# Binder substitutions at the surface of an apolipoprotein D-like protein

The target was apolipoprotein D-like isoform X1 from the stick insect Bacillus rossius redtenbacheri.

Target sequence: MDVLKYLIWTMRPQWSLALLATACLCGVDAQIPGIWRCPDYAPQQNFEMNKFAGRWYEVERTFALSEAGSRCASTNYTVVDDGRIVVANEQVNRVTNVKRVLEGEVKYATRAGEAKLTVTYPNVLNLIPYETTYSVLGTDYDSYAVVWSCFNAGIANMQNVWIMTRERVPAANVLQSAYGVLDRLKIAHNYFVKTIQDDCDIVPQYTSTAAPSTAAPSTYSSAAQTQASTTA

The site combined a largely hydrophobic N-terminal helical region with strands and loops bearing nonpolar patches and scattered charges. The binder, a 79-residue miniprotein, met it with two helices.

Starting binder sequence: DDFFTDEDEEDFRRMFQHFLFESQQQLDDVEDLANLYVENGGDPEIGRDFVASVRRFFLITASRFLMLRRFLLDVKRRR

Backbone model:
Amino acid sequence: MDVLKYLIWTMRPQWSLALLATACLCGVDAQIPGIWRCPDYAPQQNFEMNKFAGRWYEVERTFALSEAGSRCASTNYTVVDDGRIVVANEQVNRVTNVKRVLEGEVKYATRAGEAKLTVTYPNVLNLIPYETTYSVLGTDYDSYAVVWSCFNAGIANMQNVWIMTRERVPAANVLQSAYGVLDRLKIAHNYFVKTIQDDCDIVPQYTSTAAPSTAAPSTYSSAAQTQASTTA
Amino acid sequence: DDFFTDEDEEDFRRMFQHFLFESQQQLDDVEDLANLYVENGGDPEIGRDFVASVRRFFLITASRFLMLRRFLLDVKRRR
């Protein structure tokens, strides 16, 4: 049974209309946006990128449908010798166990020491670079960070919040410190989604797209070679 | 030309670029699941996961289309 038939049967028009109607009501991230422009939250004062560097694990976030199929999200910041700041975002697909790494370059959005950062990712769809801006609203550098982003969409804005920690499973006092930052800013967090940080030592069975080479090049493979796990 | 102010043009550009970025990430998931389905001889469980990934892509695309439409309507009202 081919993939096209399976798609047709599971995406009947009436279900598609219901899904579109639901998306209209929940098509933005779960953080309640302001009616108007993005709020001007003060970022972390006296921000030190060298202390912020290293790996951060995502432990909670505002809901995003685009992230529903992933686990083990983490971000690594590296200050390279020439003073550039490189970020590597990692996540794992829950089903395929494919680990994806997305690398970008980080710059201060306004000035050094202000925790408002612009990340540039190259060659989106092999066409144009993508640039996004986010703020660190609070961090102690050693255990937690609260990260926020917002973009304007006409008379409304769309916000995202992430709670990042140095450990995949943080101590309760670490989470309470992050919640304290959100509480001070009056950002509700009772409906944040917990990120799956289980089984993150990845053995990628399917990240290799190449079967082991055979002794007979250019020869078509047998039916047994259509099962890549038997030829690896 | 006169439809957008410079601020509206920048907002539209950032929204559109964000849409492209999300689309690439979702299409990568769809492609990976399609390849897995073929490599495993059409396993029905992988097929269901593939369809779920396609549904997610279309839901996100619809959401982003409605955001762009809302933005254009808001710009028009200010004119």

All structures and outcomes were computed, not measured. Each design was compared with its parent, the best design up to that point. Residues belong to the binder unless assigned to the target.

## The first helix and its neighbours

The first design changed F to M at position 4, R to Q at position 14 and L to R at position 66. F4, in a loop, had no steady partner, R14 on the first helix formed a salt bridge with target E131, and L66 on the second lay against target C24. The design outperformed the start in silico and became the parent. In its shifted pose, Q14 grazed target F151, M4 and R66 made no lasting contact, and D29 gained a hydrogen bond to target N93. The benefit may have come from this repositioning.

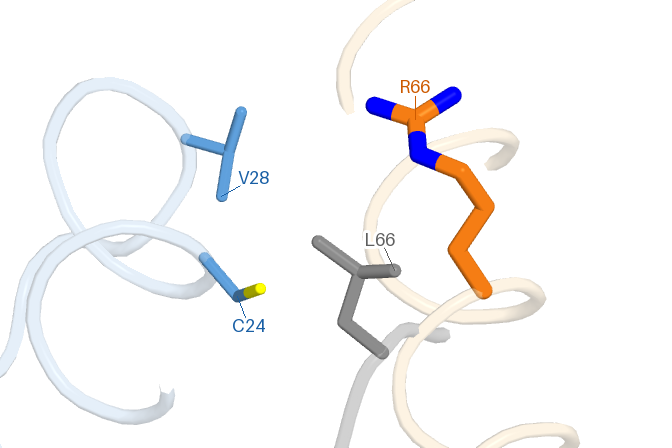
L to R at position 66 near target C24 and V28, with the old side chain gray, the new one orange and target residues blue. The close-ups each come from a single predicted structure, whose polar contacts are dashed; a bond that most other predictions lack is treated as absent in the text.

Three first-helix substitutions followed: Q to F at position 14, F to I at position 21 and L to I at position 27. Q14 and L27 only brushed the target, whereas F21 sat among target L102, Y121, V124 and Y130. The combination was predicted to be strongly deleterious. No reliable pose emerged, but a smaller, β-branched isoleucine might have filled the ring's hydrophobic niche poorly.

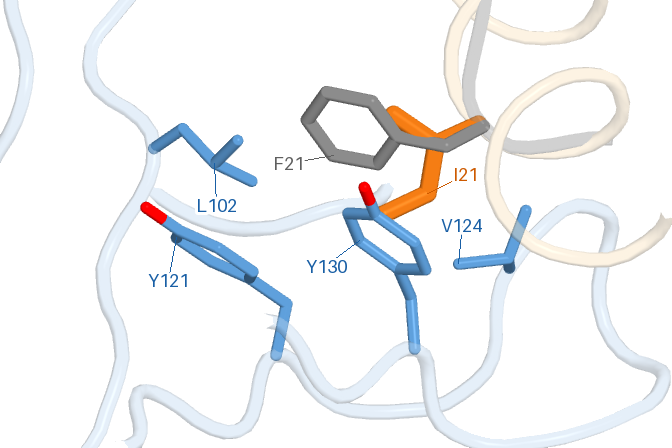
F to I at position 21, overlaid on the parent's pose among target L102, Y121, V124 and Y130.

Another design changed M to K at position 15, L to F at position 20 and Q to E at position 26. M15 had rested on target F151 and A153, L20 on target L125 and I128, and Q26 had grazed target L65. It was expected to be a much weaker binder and could not be placed confidently. Putting a charge on one nonpolar patch, or crowding the other, could have been responsible.

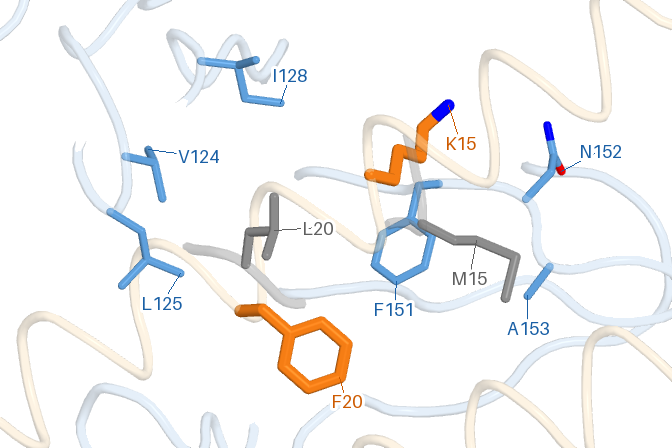
M to K at position 15 and L to F at position 20, overlaid on the parent's pose with target L125, I128, F151 and A153.

L to K at position 20 was then paired with D to L at position 49. L20 contacted target L125 and I128, while D49, on the second helix, touched target V95 and hydrogen-bonded to target Y220. The pair underperformed badly in silico, leaving no dependable pose. Lysine probably suited the aliphatic loop poorly, and a leucine side chain could not supply aspartate's hydrogen bond.

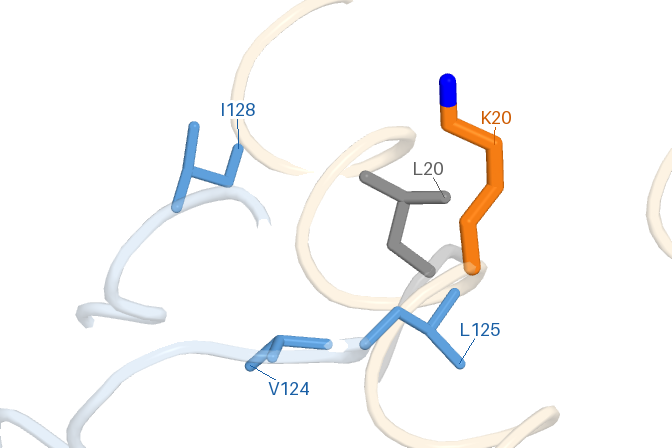
L to K at position 20, overlaid on the parent's pose beside target V124, L125 and I128.

The next design changed Q to M at position 24 and R to Y at position 64. Q24 had lain against target V124 and L125, hydrogen-bonding to the latter's backbone; R64, on the second helix, had no steady partner. The pair was predicted to be beneficial and was carried forward. Neither new residue held a contact, but the pose shifted, and D11 reached target A153 and the backbone of target G154. Contacts at the substituted positions did not explain the gain.

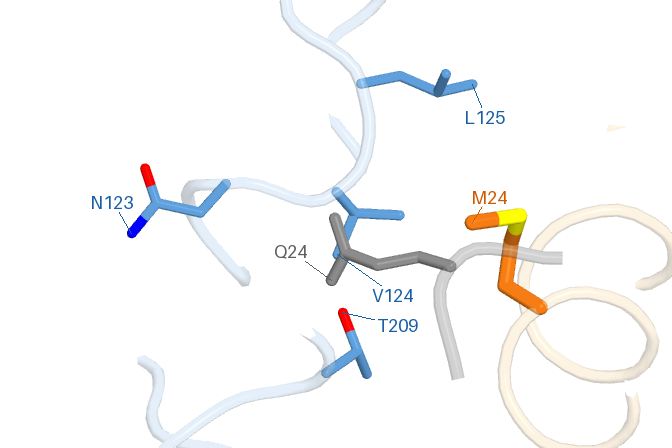
Q to M at position 24 near target N123, V124 and L125.

E to Y at position 22 came with M to V at position 67. E22 had skimmed target S66, and M67, on the second helix, had rested on target F151 and A153. This design underperformed the parent in silico. Y22 made only glancing contacts, and V67 scarcely reached target A153 and M158, suggesting that valine was too short for this patch.

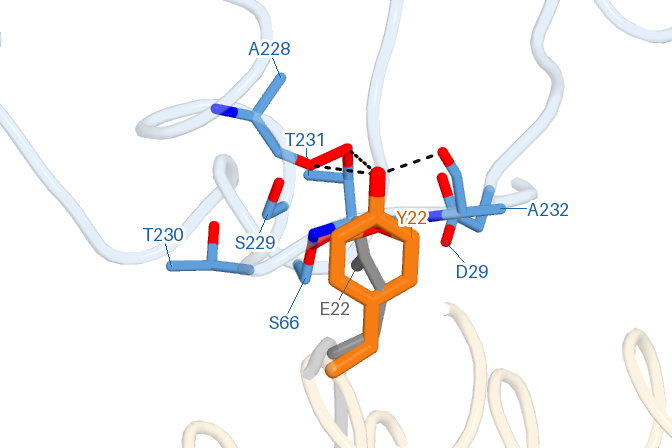
E to Y at position 22 near target D29 and S66, with the parent overlaid on the new pose.

A reversion, M to Q at position 24, was combined with L to F at position 68 on the second helix. Neither old residue had a steady partner. The result was expected to be a stronger binder and became the parent. Q24 again met target L125, and H18 recovered its packing and hydrogen bond with target Y130, while F68 made no lasting contact. The restored contacts plausibly helped, although neither substitution was isolated.

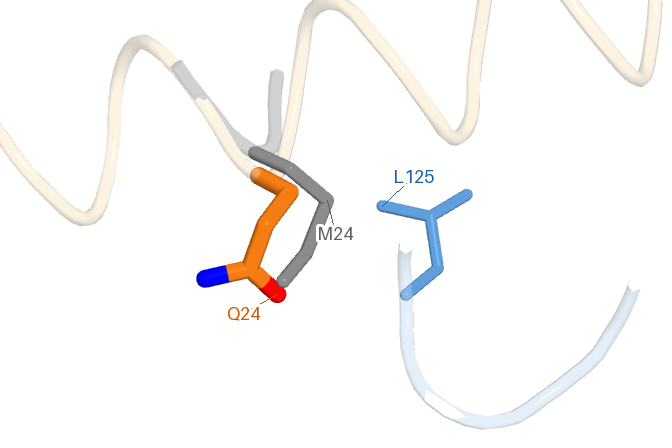
M to Q at position 24 beside target L125, with the parent overlaid on the new pose.

## Around target R100, S66 and T96

D to N at position 32 was tested with R to K at position 48. D32, on the first helix, had formed a salt bridge with target R100; R48, on the second, had no regular contact. The pair was predicted to be deleterious. N32 barely reached target R100, K48 brushed target Y6, and L33 lost target V95 and T96. A neutral amide was probably a poor replacement for the carboxylate opposite arginine.

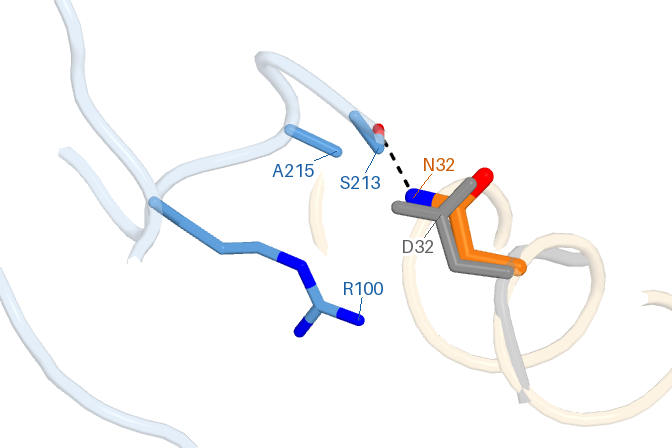
D to N at position 32 near target R100, with the parent overlaid on the new pose.

On the second helix, A to T at position 52 and R to S at position 55 replaced two residues without steady partners. They were predicted to be neutral and were not kept. Both new side chains also stayed unengaged, which may explain the tolerance.

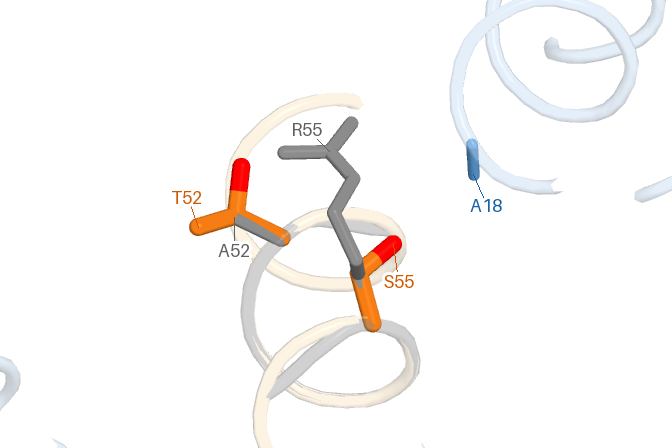
A to T at position 52 and R to S at position 55 near target A18, with the parent overlaid on the new pose.

The following design changed Q to R at position 26 and F to I at position 71. Q26 had leaned on target S66, and F71, late in the second helix, on target A153 and G154. It was expected to be a far weaker binder. The pose was different, with R26 grazing target S66 and Q91 and I71 retaining only target A153. The added charge or the loss of a flat ring against these small residues may have unsettled the arrangement.

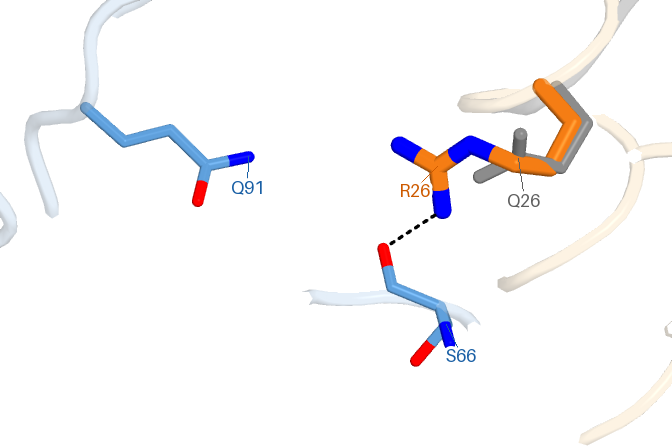
Q to R at position 26 near target S66 and Q91, with the parent overlaid on the new pose.

Q to I at position 26 altered the same contact with target S66, alongside V to W at position 51, an unengaged second-helix site. This design performed about as well as the parent in silico and was set aside. I26 met target L65 and S66, W51 found no steady partner, and I60 lost target S66. Gains and losses may have cancelled.

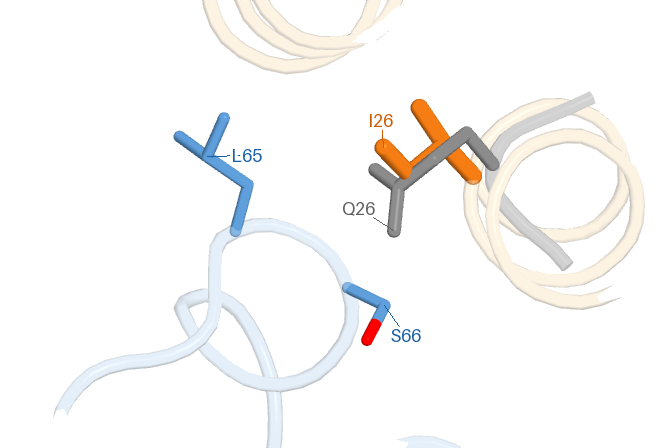
Q to I at position 26 beside target L65 and S66, with the parent overlaid on the new pose.

Next came L to Y at position 36 and D to S at position 74, late in the first and second helices respectively. L36 had touched target T96, and D74 target I155. The design outperformed the parent in silico and replaced it. Y36 spanned target V95 and T96, S74 had no lasting contact, and L20 gained target L127 and I128. The broader aromatic side chain may have improved packing, although removing the aspartate could also have contributed.

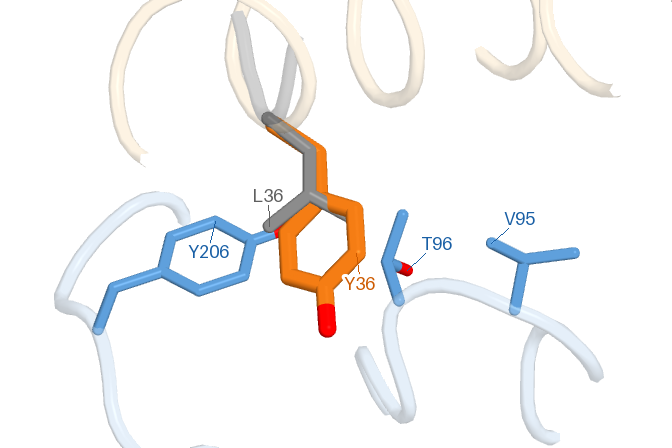
L to Y at position 36 near target V95 and T96, with the parent overlaid on the new pose.

## The patches at target F151 and Y130

R to F at position 56 accompanied M to L at position 67. R56 had rested on target L65, and M67 on target F151, A153 and M158. The pair was predicted to be highly deleterious and yielded no trustworthy pose. As with valine earlier, a branched residue may have lacked methionine's flexible reach, though position 56 could equally have mattered.

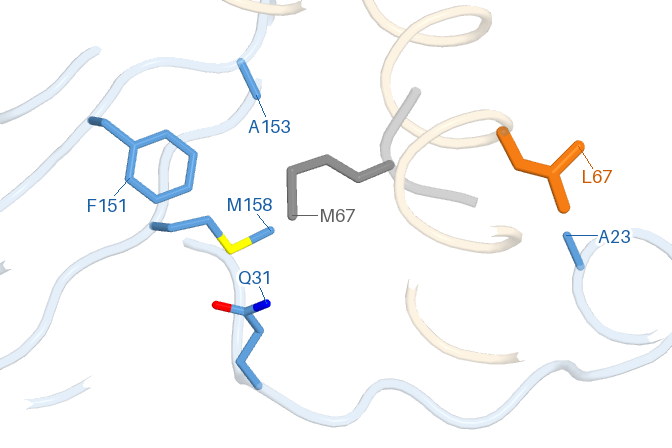
M to L at position 67, overlaid on the parent's pose with target F151, A153 and M158.

Another design changed F to L at position 21, Q to Y at position 25 and D to N at position 32. F21 had contacted target L102, V124 and Y130, Q25 had hydrogen-bonded to the backbone of target S66, and D32 had paired with target R100. It underperformed severely in silico. With no reliable pose and three interactions altered, the cause remained unresolved.

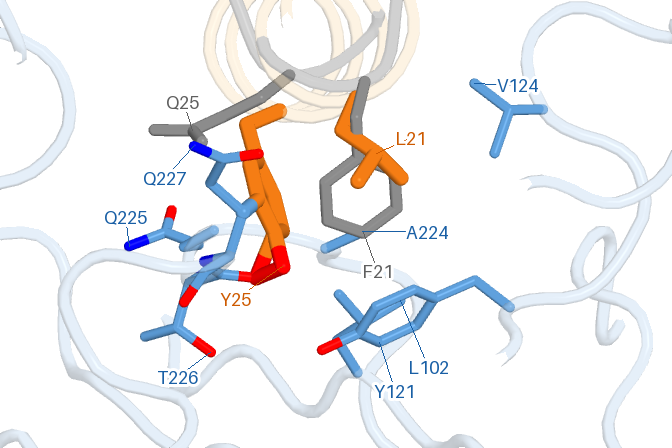
F to L at position 21 and Q to Y at position 25, with target L102, Y121 and V124.

F to L at position 21 was also combined with E to G at position 22, whose glutamate only brushed target S66, next to F21 in its hydrophobic niche. The design was expected to be a much weaker binder, and its placement was uncertain. Loss of the ring was again a plausible cause, but glycine could also have destabilized the helix.

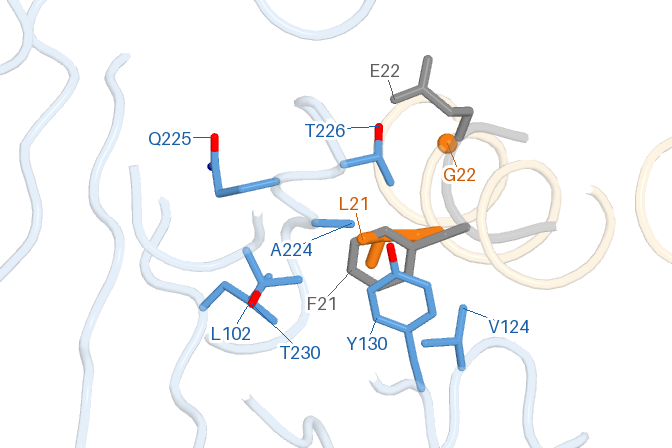
F to L at position 21 and E to G at position 22, with target L102, V124 and Y130.

## The interface as a whole

The best design was the one that introduced Y36 and S74, retaining M4, Q14, Y64, R66 and F68. It far outperformed the start in silico.

Its sequence: DDFMTDEDEEDFRQMFQHFLFESQQQLDDVEDLANYYVENGGDPEIGRDFVASVRRFFLITASYFRMFRRFLLSVKRRR

In its confidently modelled interface, R66, initially unengaged, formed a salt bridge with target D29 and hydrogen bonds to the backbone of target C26 and V28. F57, F58 and F65 lined the target helix around its L19.

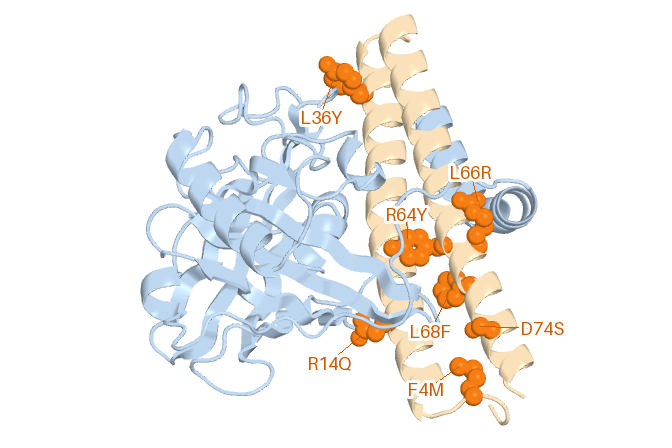
The whole complex, with the target pale blue, the binder pale orange and side chains differing from the start as orange spheres.

The predictions favored nonpolar anchors: phenylalanine at 21 against target L102, V124 and Y130, leucine at 20 beside target L125, methionines at 15 and 67 on target F151 and A153, and aromatic rings at 36 and 71. Around these, they favored aspartate at 32 opposite target R100, acidic residues at 7 and 11 near target R37, arginine at 66, and hydrogen bonds from H18 and Q24. They disfavored designs with lysine at 15 or 20, a charge at 26, aliphatic residues at 21 or 71, asparagine at 32 or branched residues at 67. Because substitutions always came in groups, each preference remained an inference.